Substitutions in a minibinder against a ThsB TIR-like protein

The target was the Thoeris protein ThsB TIR-like domain-containing protein from Rhodobacterales.

Target sequence: MRRLFLSFQMEDKKQVDGVRLMKWNKNMDLEFYDESVRVAYKSTNADYIKRNIREKIRRCSATVCFLGGTTHQSEWVNWELQASREFGNDILLMGLANGPQRLKLPAAVADQTWWLWEPDRLAKFAE

Starting binder: MDQEEFFAATIFAAKESEDKEEYLRKAKELKKEFIRYLRENGIIVEDYEKFINGLIKFLLKFVN

Predicted structure:
């Protein structure tokens, strides 16, 4: 099992407990963003946060970005995808079950293929 | 809860659970809540079964 970095941006009007910059386990690091984290990207603390996230991505060999309708607007997700490409991580772009009819990709990966929800593809990517 | 909220809550359950049994218990309750949401909004539950079951199975790999 390869070490994965997961990137996901929720819609602004939604809140879920546990949005944290945290290591999960030896095989996965997760970055999970809501409205409060989006504001932090423009703050004076952003450079410290970016340094921490960049180190997590460097330790991974693969990145999964889960795509919602507003993911292409996320500065954090786009920055993470840029870092993933710089470190040479494999990147999987995957929509959720009822994704948008038309999907814009973050600029860092605008030229890449994305996939509708396919659990077998996700599982194979994590191997 | 909607699709994005179910996705996030299930990830959080996988991260916070001490073992696979606890995770599966939490995931089962989250699945019930999401199915209720689907039914209340006139959404066909069967269209989401691959997403629900696939997500729960995928995240199980990362539980202690």

All structures and binding effects here were predicted by computation, not measured.

Introduced together into the starting binder, our initial baseline, E4→W and A9→L were a predicted setback for binding. In the first helix, E4 had rested against target F8 and hydrogen-bonded to the backbone of target E11, despite their like charges. Tryptophan reached further, to target M10, G68 and L96, but lost that bond, while L9 merely grazed target V16. The extra nonpolar contact may not have repaid the lost bond.

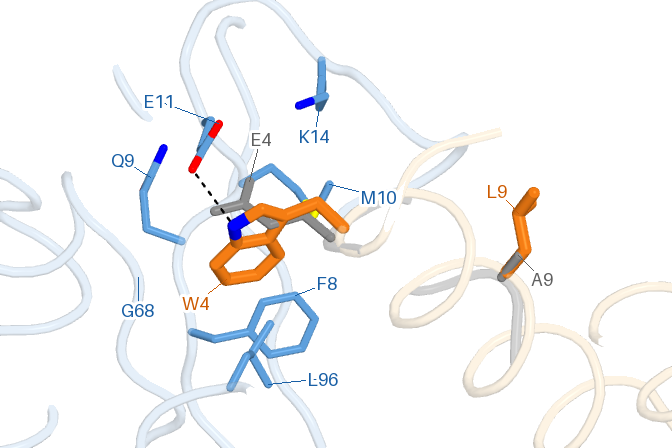
E4→W and A9→L near target F8, M10, E11 and L96, with old side chains gray, new ones orange and target residues blue. In every panel, a dashed line is a polar contact in that particular model; the text goes by what most predictions agree on, which may be fewer bonds.

When we introduced E4→K with F51→W, we saw much looser predicted binding. Lysine might seem a good partner for target E11, and tryptophan kept an aromatic ring where binder F51, in the third helix, had met target L96 and W117. Yet the binder could not be placed reliably, so there were no new contacts to explain the loss.

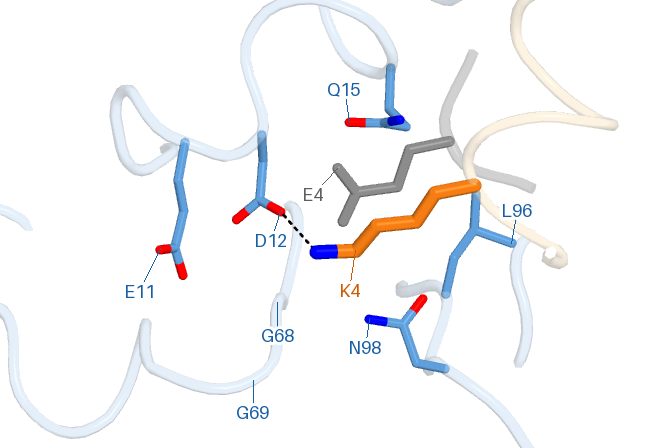
E4→K with target E11, D12, Q15 and L96.

With K15→W and Y48→T, predicted binding deteriorated relative to the baseline. Binder K15 had lain against target M22 and W24. Tryptophan spread over target R20, L21, K23, N25, M28 and L30, and its backbone bonded to N25. Meanwhile, the shorter T48 lost the tyrosine's contact with target N98, and binder K50 lost its backbone bond to target W117. Gains in one area may have been outweighed in another.

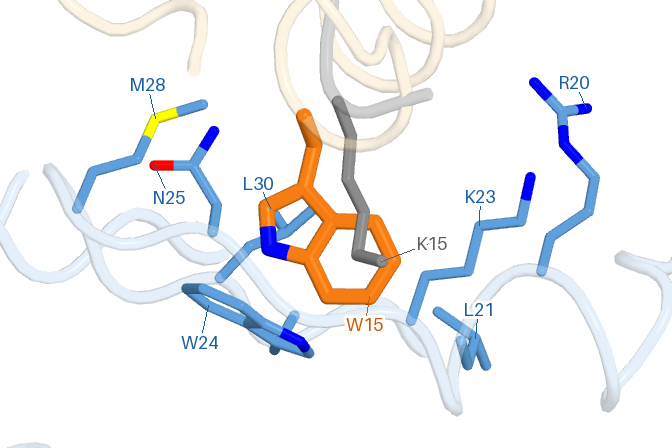
K15→W with target L21, K23, W24, N25, M28 and L30.

Introduced alone, D2→G was a neutral change for predicted binding. Neither residue made steady contact with the target from this loop position, so there was probably little to lose. The baseline kept D2.

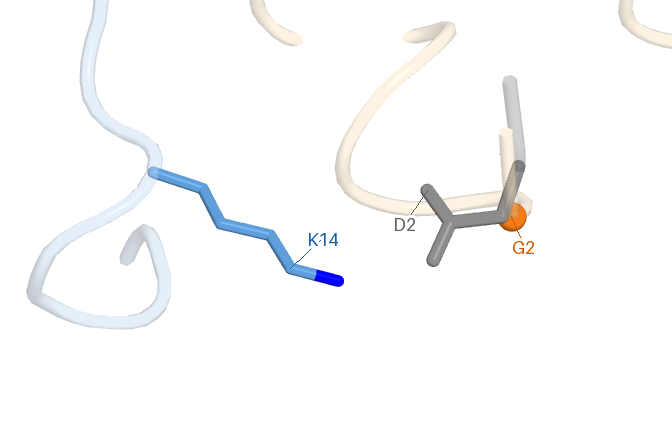
D2→G with target K14.

When we tried F7→P, the model gave far looser binding and no trustworthy pose. Binder F7 had nestled among target F8, F66 and L96. Proline removes the aromatic ring and lacks the backbone NH that a helix needs, so it probably damaged both the hydrophobic contact and the first helix.

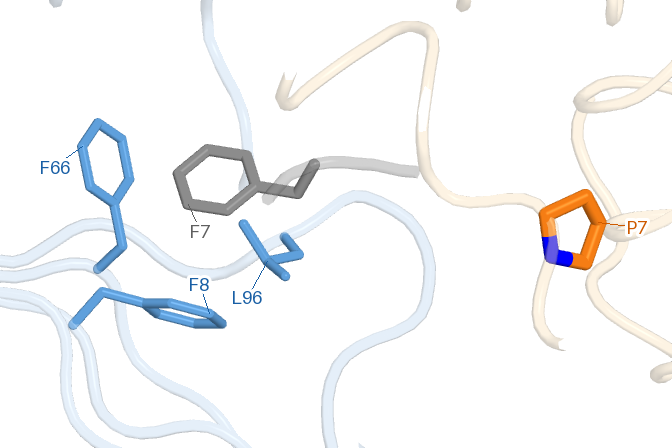
F7→P laid onto the earlier design's pose, with target F8, F66 and L96.

For K50→L, predicted binding stayed about level with the baseline. Leucine kept the backbone hydrogen bond to target W117 and the contact with target P119, though it no longer leaned on W117. A backbone bond needs no particular side chain, which may explain the tolerance. The substitution was not carried forward.

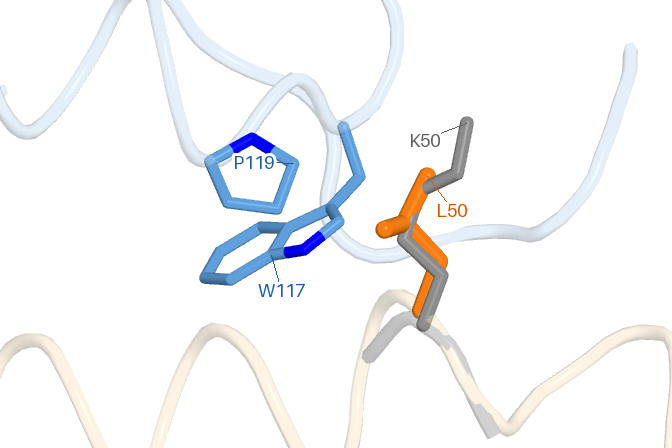
K50→L with target W117 and P119.

In this binder, E4→Y was a large predicted setback. No dependable pose emerged to show what replaced the glutamate's contacts with target F8 and E11. As a lone substitution, it suggested that E4 was useful despite the nearby negative charge. Ring size alone seemed a poor explanation, since the earlier tryptophan variant had suffered less.

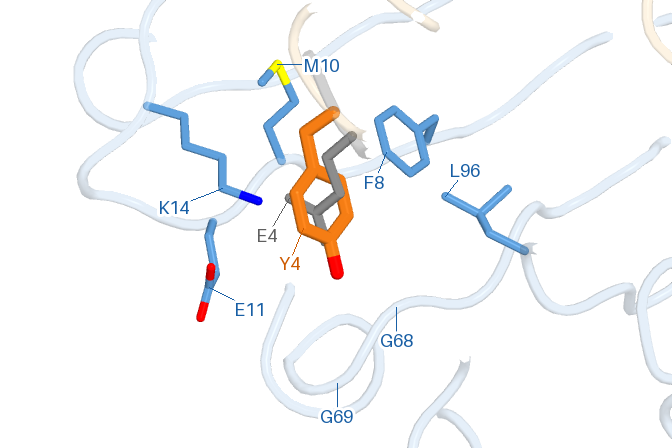
E4→Y laid onto the earlier design's pose, with target F8, M10, E11 and K14.

Combining F12→Y with F58→I gave much looser predicted binding. Binder F12 had only brushed target D17 and G18, whereas binder F58, in the third helix, sat against target M28 and L122. Isoleucine is shorter and branched near the backbone, so it may have fitted that greasy surface poorly. With two changes and an uncertain pose, the cause stayed open.

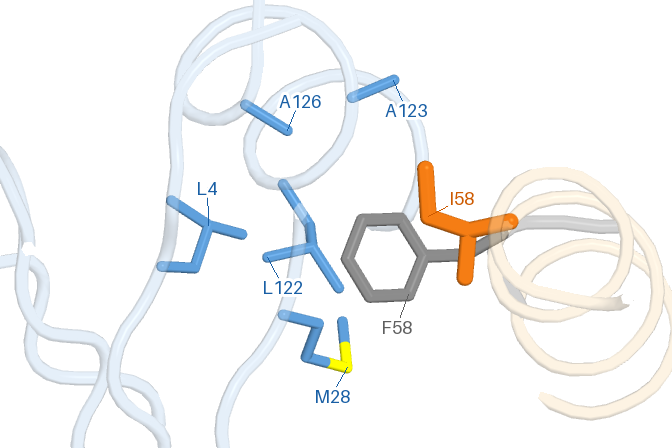
F58→I with target L4, M28, L122, A123 and A126.

With A8→V and F58→G, predicted binding fell far below the baseline. Binder A8 had fitted against target V16 and F32, where valine might be crowded. Glycine removed the ring that met target M28 and L122, and it also tends to weaken helices. Either could have mattered, and the model found no convincing placement.

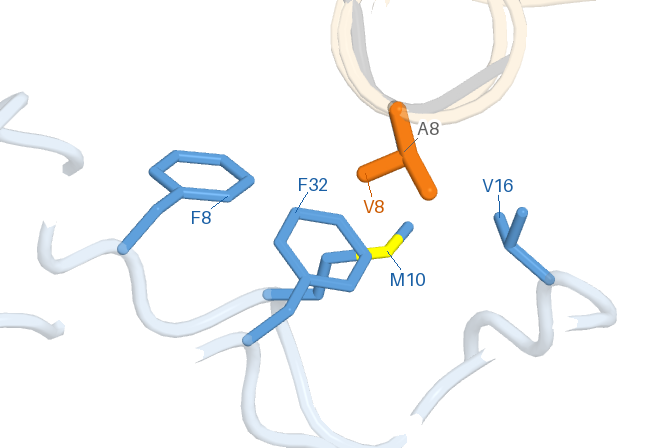
A8→V laid onto the earlier design's pose, with target F8, M10, V16 and F32.

Introduced by itself, F51→L was a predicted setback for binding, again without a reliable pose. Leucine preserved hydrophobicity but gave up the flat ring that had met target L96 and W117. Shape and size probably mattered here, which would also fit the poor showing of the variant carrying the larger W51.

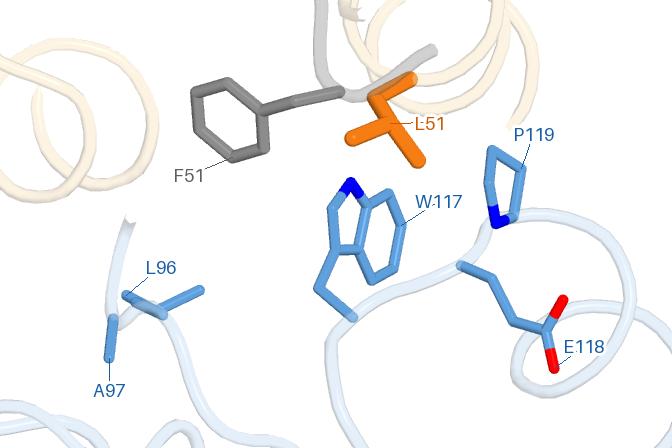
F51→L with target L96, A97, W117 and P119.

When we introduced K15→R with G54→S, we saw tighter predicted binding, and this variant became the baseline. The pose shifted. Arginine traded the lysine's contacts with target M22 and W24 for N25, F32 and a salt bridge with D34. In the third helix, G54 had hardly reached target W117 and P119, while serine hydrogen-bonded to the former and rested on the latter.

Binder F58 also gained target A126, although binder K50 lost its backbone bond to target W117 and binder F51 left target L96. Both new polar interactions could have helped, so neither substitution could take sole credit.

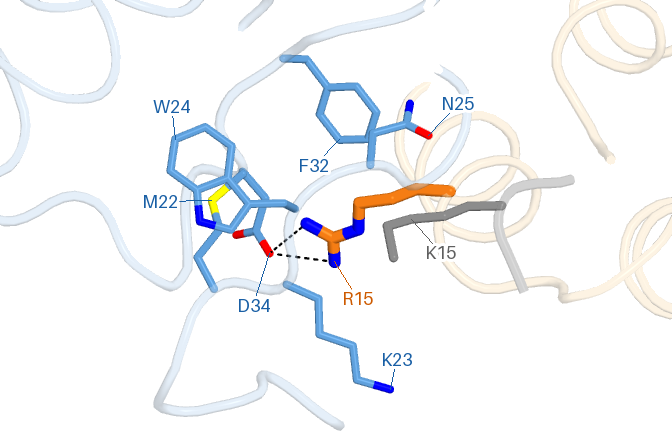
K15→R with target M22, W24, N25, F32 and D34.

For V63→M, predicted binding deteriorated against the new baseline. Valine, in the binder's terminal loop, had lightly touched target N27, and methionine found no steady partner. The pose moved, with binder F12 losing target M10 but binder E4 gaining a salt bridge to target K14. These mixed changes did not clearly explain the decline.

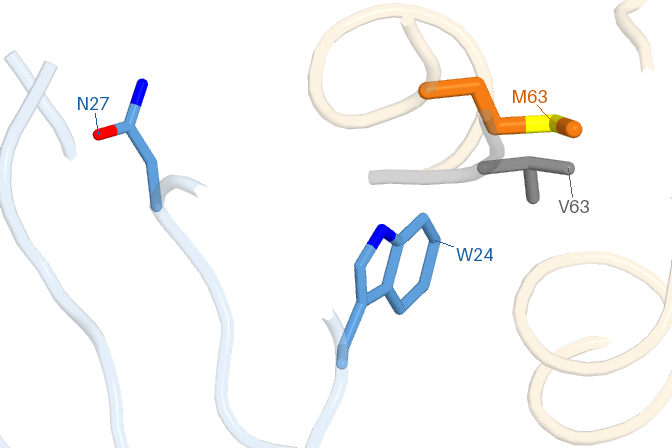
V63→M with target W24 and N27.

Introduced into the baseline, R15→Y was a large predicted improvement for binding and was carried forward. Tyrosine gave up the salt bridge with target D34 and settled against target K23, W24, N25, M28 and L30. Its side chain hydrogen-bonded to the backbone of K23, and its own backbone bonded to N25. As the pose shifted, binder E4 picked up target F8, M10 and the bond to the E11 backbone.

An aromatic ring with a hydroxyl tip seemed well suited to this mix of nonpolar side chains and available backbone. Tryptophan had reached much the same patch in a variant that fared worse, but it had lacked the K23 bond and come with Y48→T, so the two rings were never compared directly.

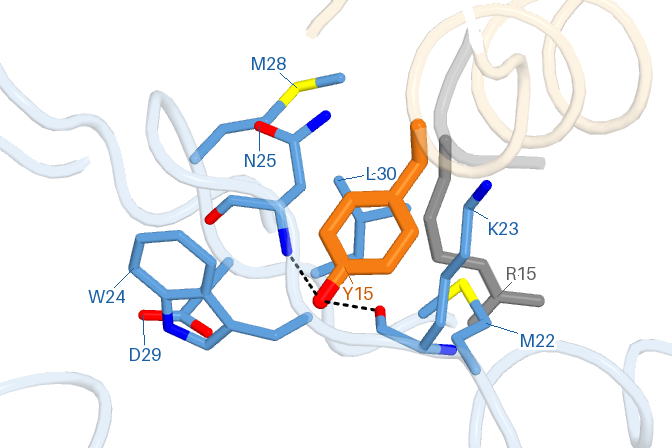
R15→Y with target K23, W24, N25, M28 and L30.

When we made E4→T and F58→I together, predicted binding became much looser. By now, binder E4 touched target F8 and M10, bonded to the E11 backbone and formed a salt bridge with K14. Short, uncharged threonine lost all of this and only skimmed target L96. Binder F58 had covered target L122, A123 and A126, while isoleucine kept A123 and turned toward W117 and P119. Disturbing both helices' contacts plausibly accounted for the large drop.

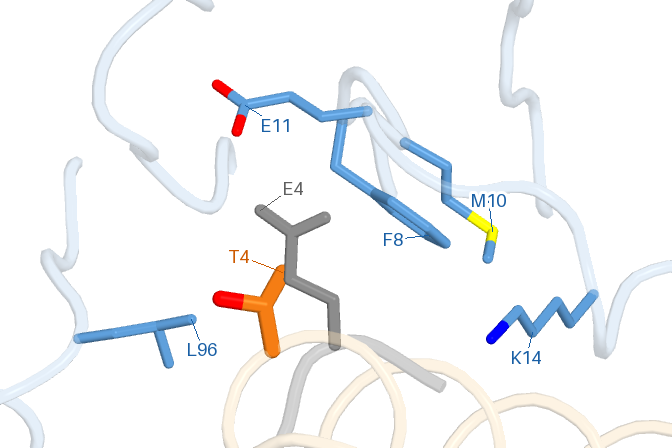
E4→T with target F8, M10, E11, K14 and L96.

For F12→Y alone, predicted binding deteriorated sharply from the baseline. Binder F12 now sat against target V16, L30 and F32. Tyrosine kept L30 and F32 but exchanged V16 for V19 and L21, and binder N64 lost its hold on target N25 and K26. Unlike Y15, it gained no hydrogen bond, so its hydroxyl was probably a burden in these hydrophobic surroundings.

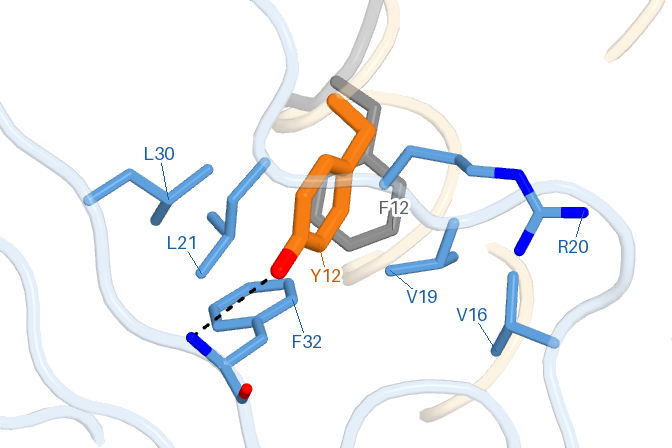
F12→Y with target V16, V19, L21, L30 and F32.

Introduced as a pair, F7→L and F12→R were a predicted setback for binding. Leucine retained target F8, F66 and L96 but lost F32. Arginine kept only target F32, leaving V16 and L30, and binder E4 lost its bond to the target E11 backbone. Thinner hydrophobic contact was a likely cause, though it did not explain why this pair cost less than F12→Y.

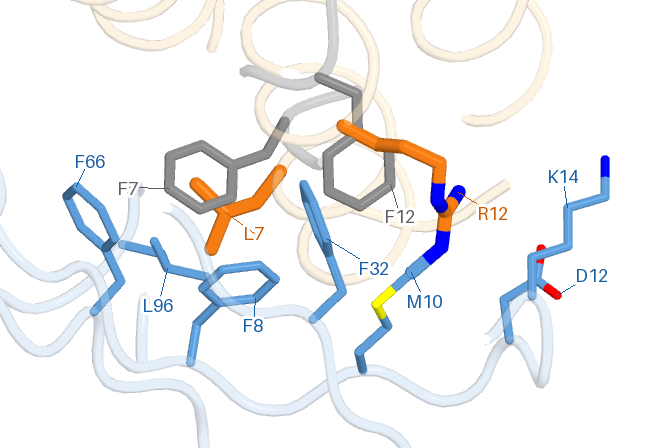
F7→L and F12→R with target F8, F32, F66 and L96.

When we introduced F51→E, we saw far looser predicted binding, and the binder's position became uncertain. In this baseline, F51 lay against target A97 and W117. Glutamate put a charge against that largely nonpolar surface, where shedding water would probably be costly. As with leucine, losing the ring may also have counted.

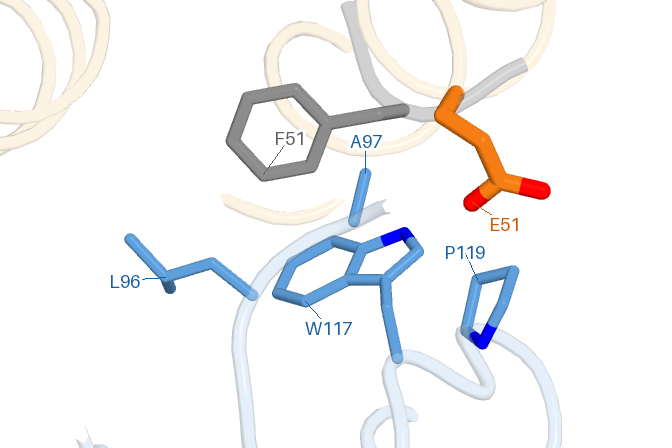
F51→E laid onto the earlier design's pose, with target L96, A97, W117 and P119.

With Y48→A and F58→M, predicted binding dropped far below the baseline. Alanine lost the tyrosine's contacts with target A97 and N98, while methionine kept target L122 and A123 but missed A126. Binder Q3 also lost its bond to the target A97 backbone. Both aromatic rings may have helped seat the third helix, but their contributions could not be separated.

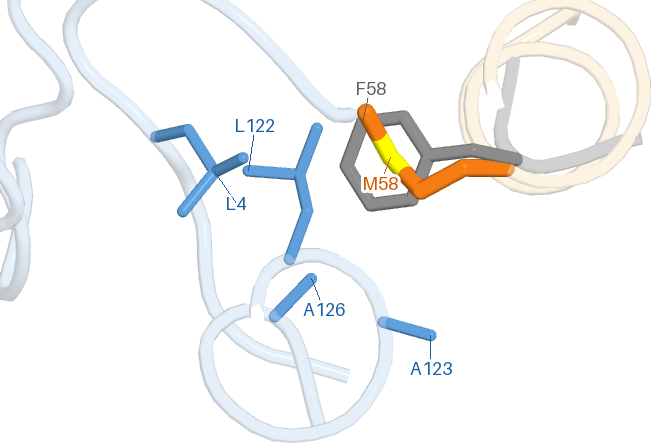
F58→M with target L4, L122, A123 and A126.

Introduced at the binder's C-terminus, N64→Y was a large predicted setback. Asparagine had touched target N25 and hydrogen-bonded to the backbone of target K26, whereas tyrosine made no lasting contact. Far along the chain, binder D2 lost its salt bridge with target K14, and binder E4 left target F8 and M10. The small polar residue may have helped hold the whole pose in place.

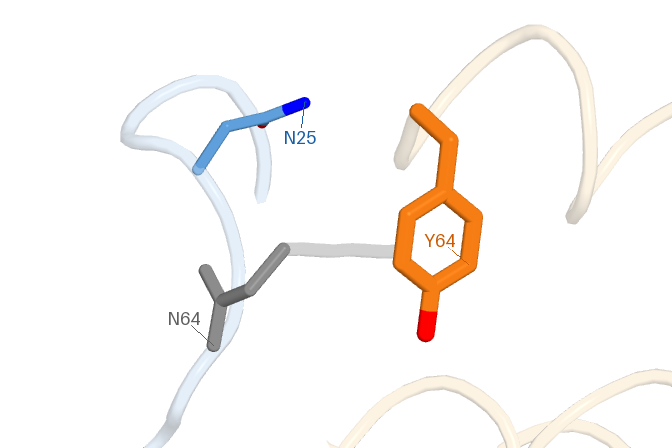
N64→Y, with the old binder laid onto the new pose, beside target N25.

The best design overall was the R15→Y variant, which differed from the start by K15→Y and G54→S. It was predicted to bind far better than the starting binder, with a confidently modelled interface.

Final binder: MDQEEFFAATIFAAYESEDKEEYLRKAKELKKEFIRYLRENGIIVEDYEKFINSLIKFLLKFVN

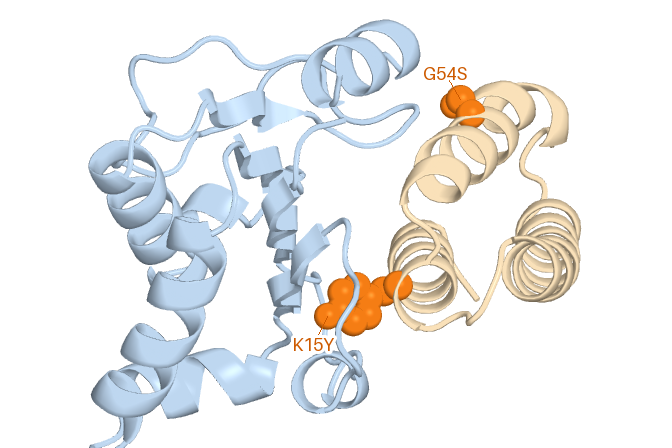
The whole final complex, with the target pale blue, the binder pale orange and side chains that differ from the start as orange spheres.

For this target, the predictions favored a hydrophobic face on the binder's first helix, with F7, A8, I11 and F12 covering the area around target F8, L30, F32 and F66. They also favored tyrosine at binder position 15, which gave the clearest gain and paired broad contact with a bond to the target K23 backbone. On the third helix, they favored phenylalanine at 51 against target W117. Binder Y48, F58 and F62 supplied further aromatic contact, although 48 and 58 were only changed in pairs and 62 was never varied.

Among the binder's polar residues, the predictions favored glutamate at 4 near target E11 and K14, and asparagine at 64 against the target K26 backbone. Serine at 54 hydrogen-bonded to target W117, but its benefit was never isolated. Positions 2 and 50 each tolerated a change in the starting pose. The substitutions to avoid, going by the models, were proline at 7, polar groups at 12, leucine or glutamate at 51, methionine at 63, and tyrosine at 4 or 64.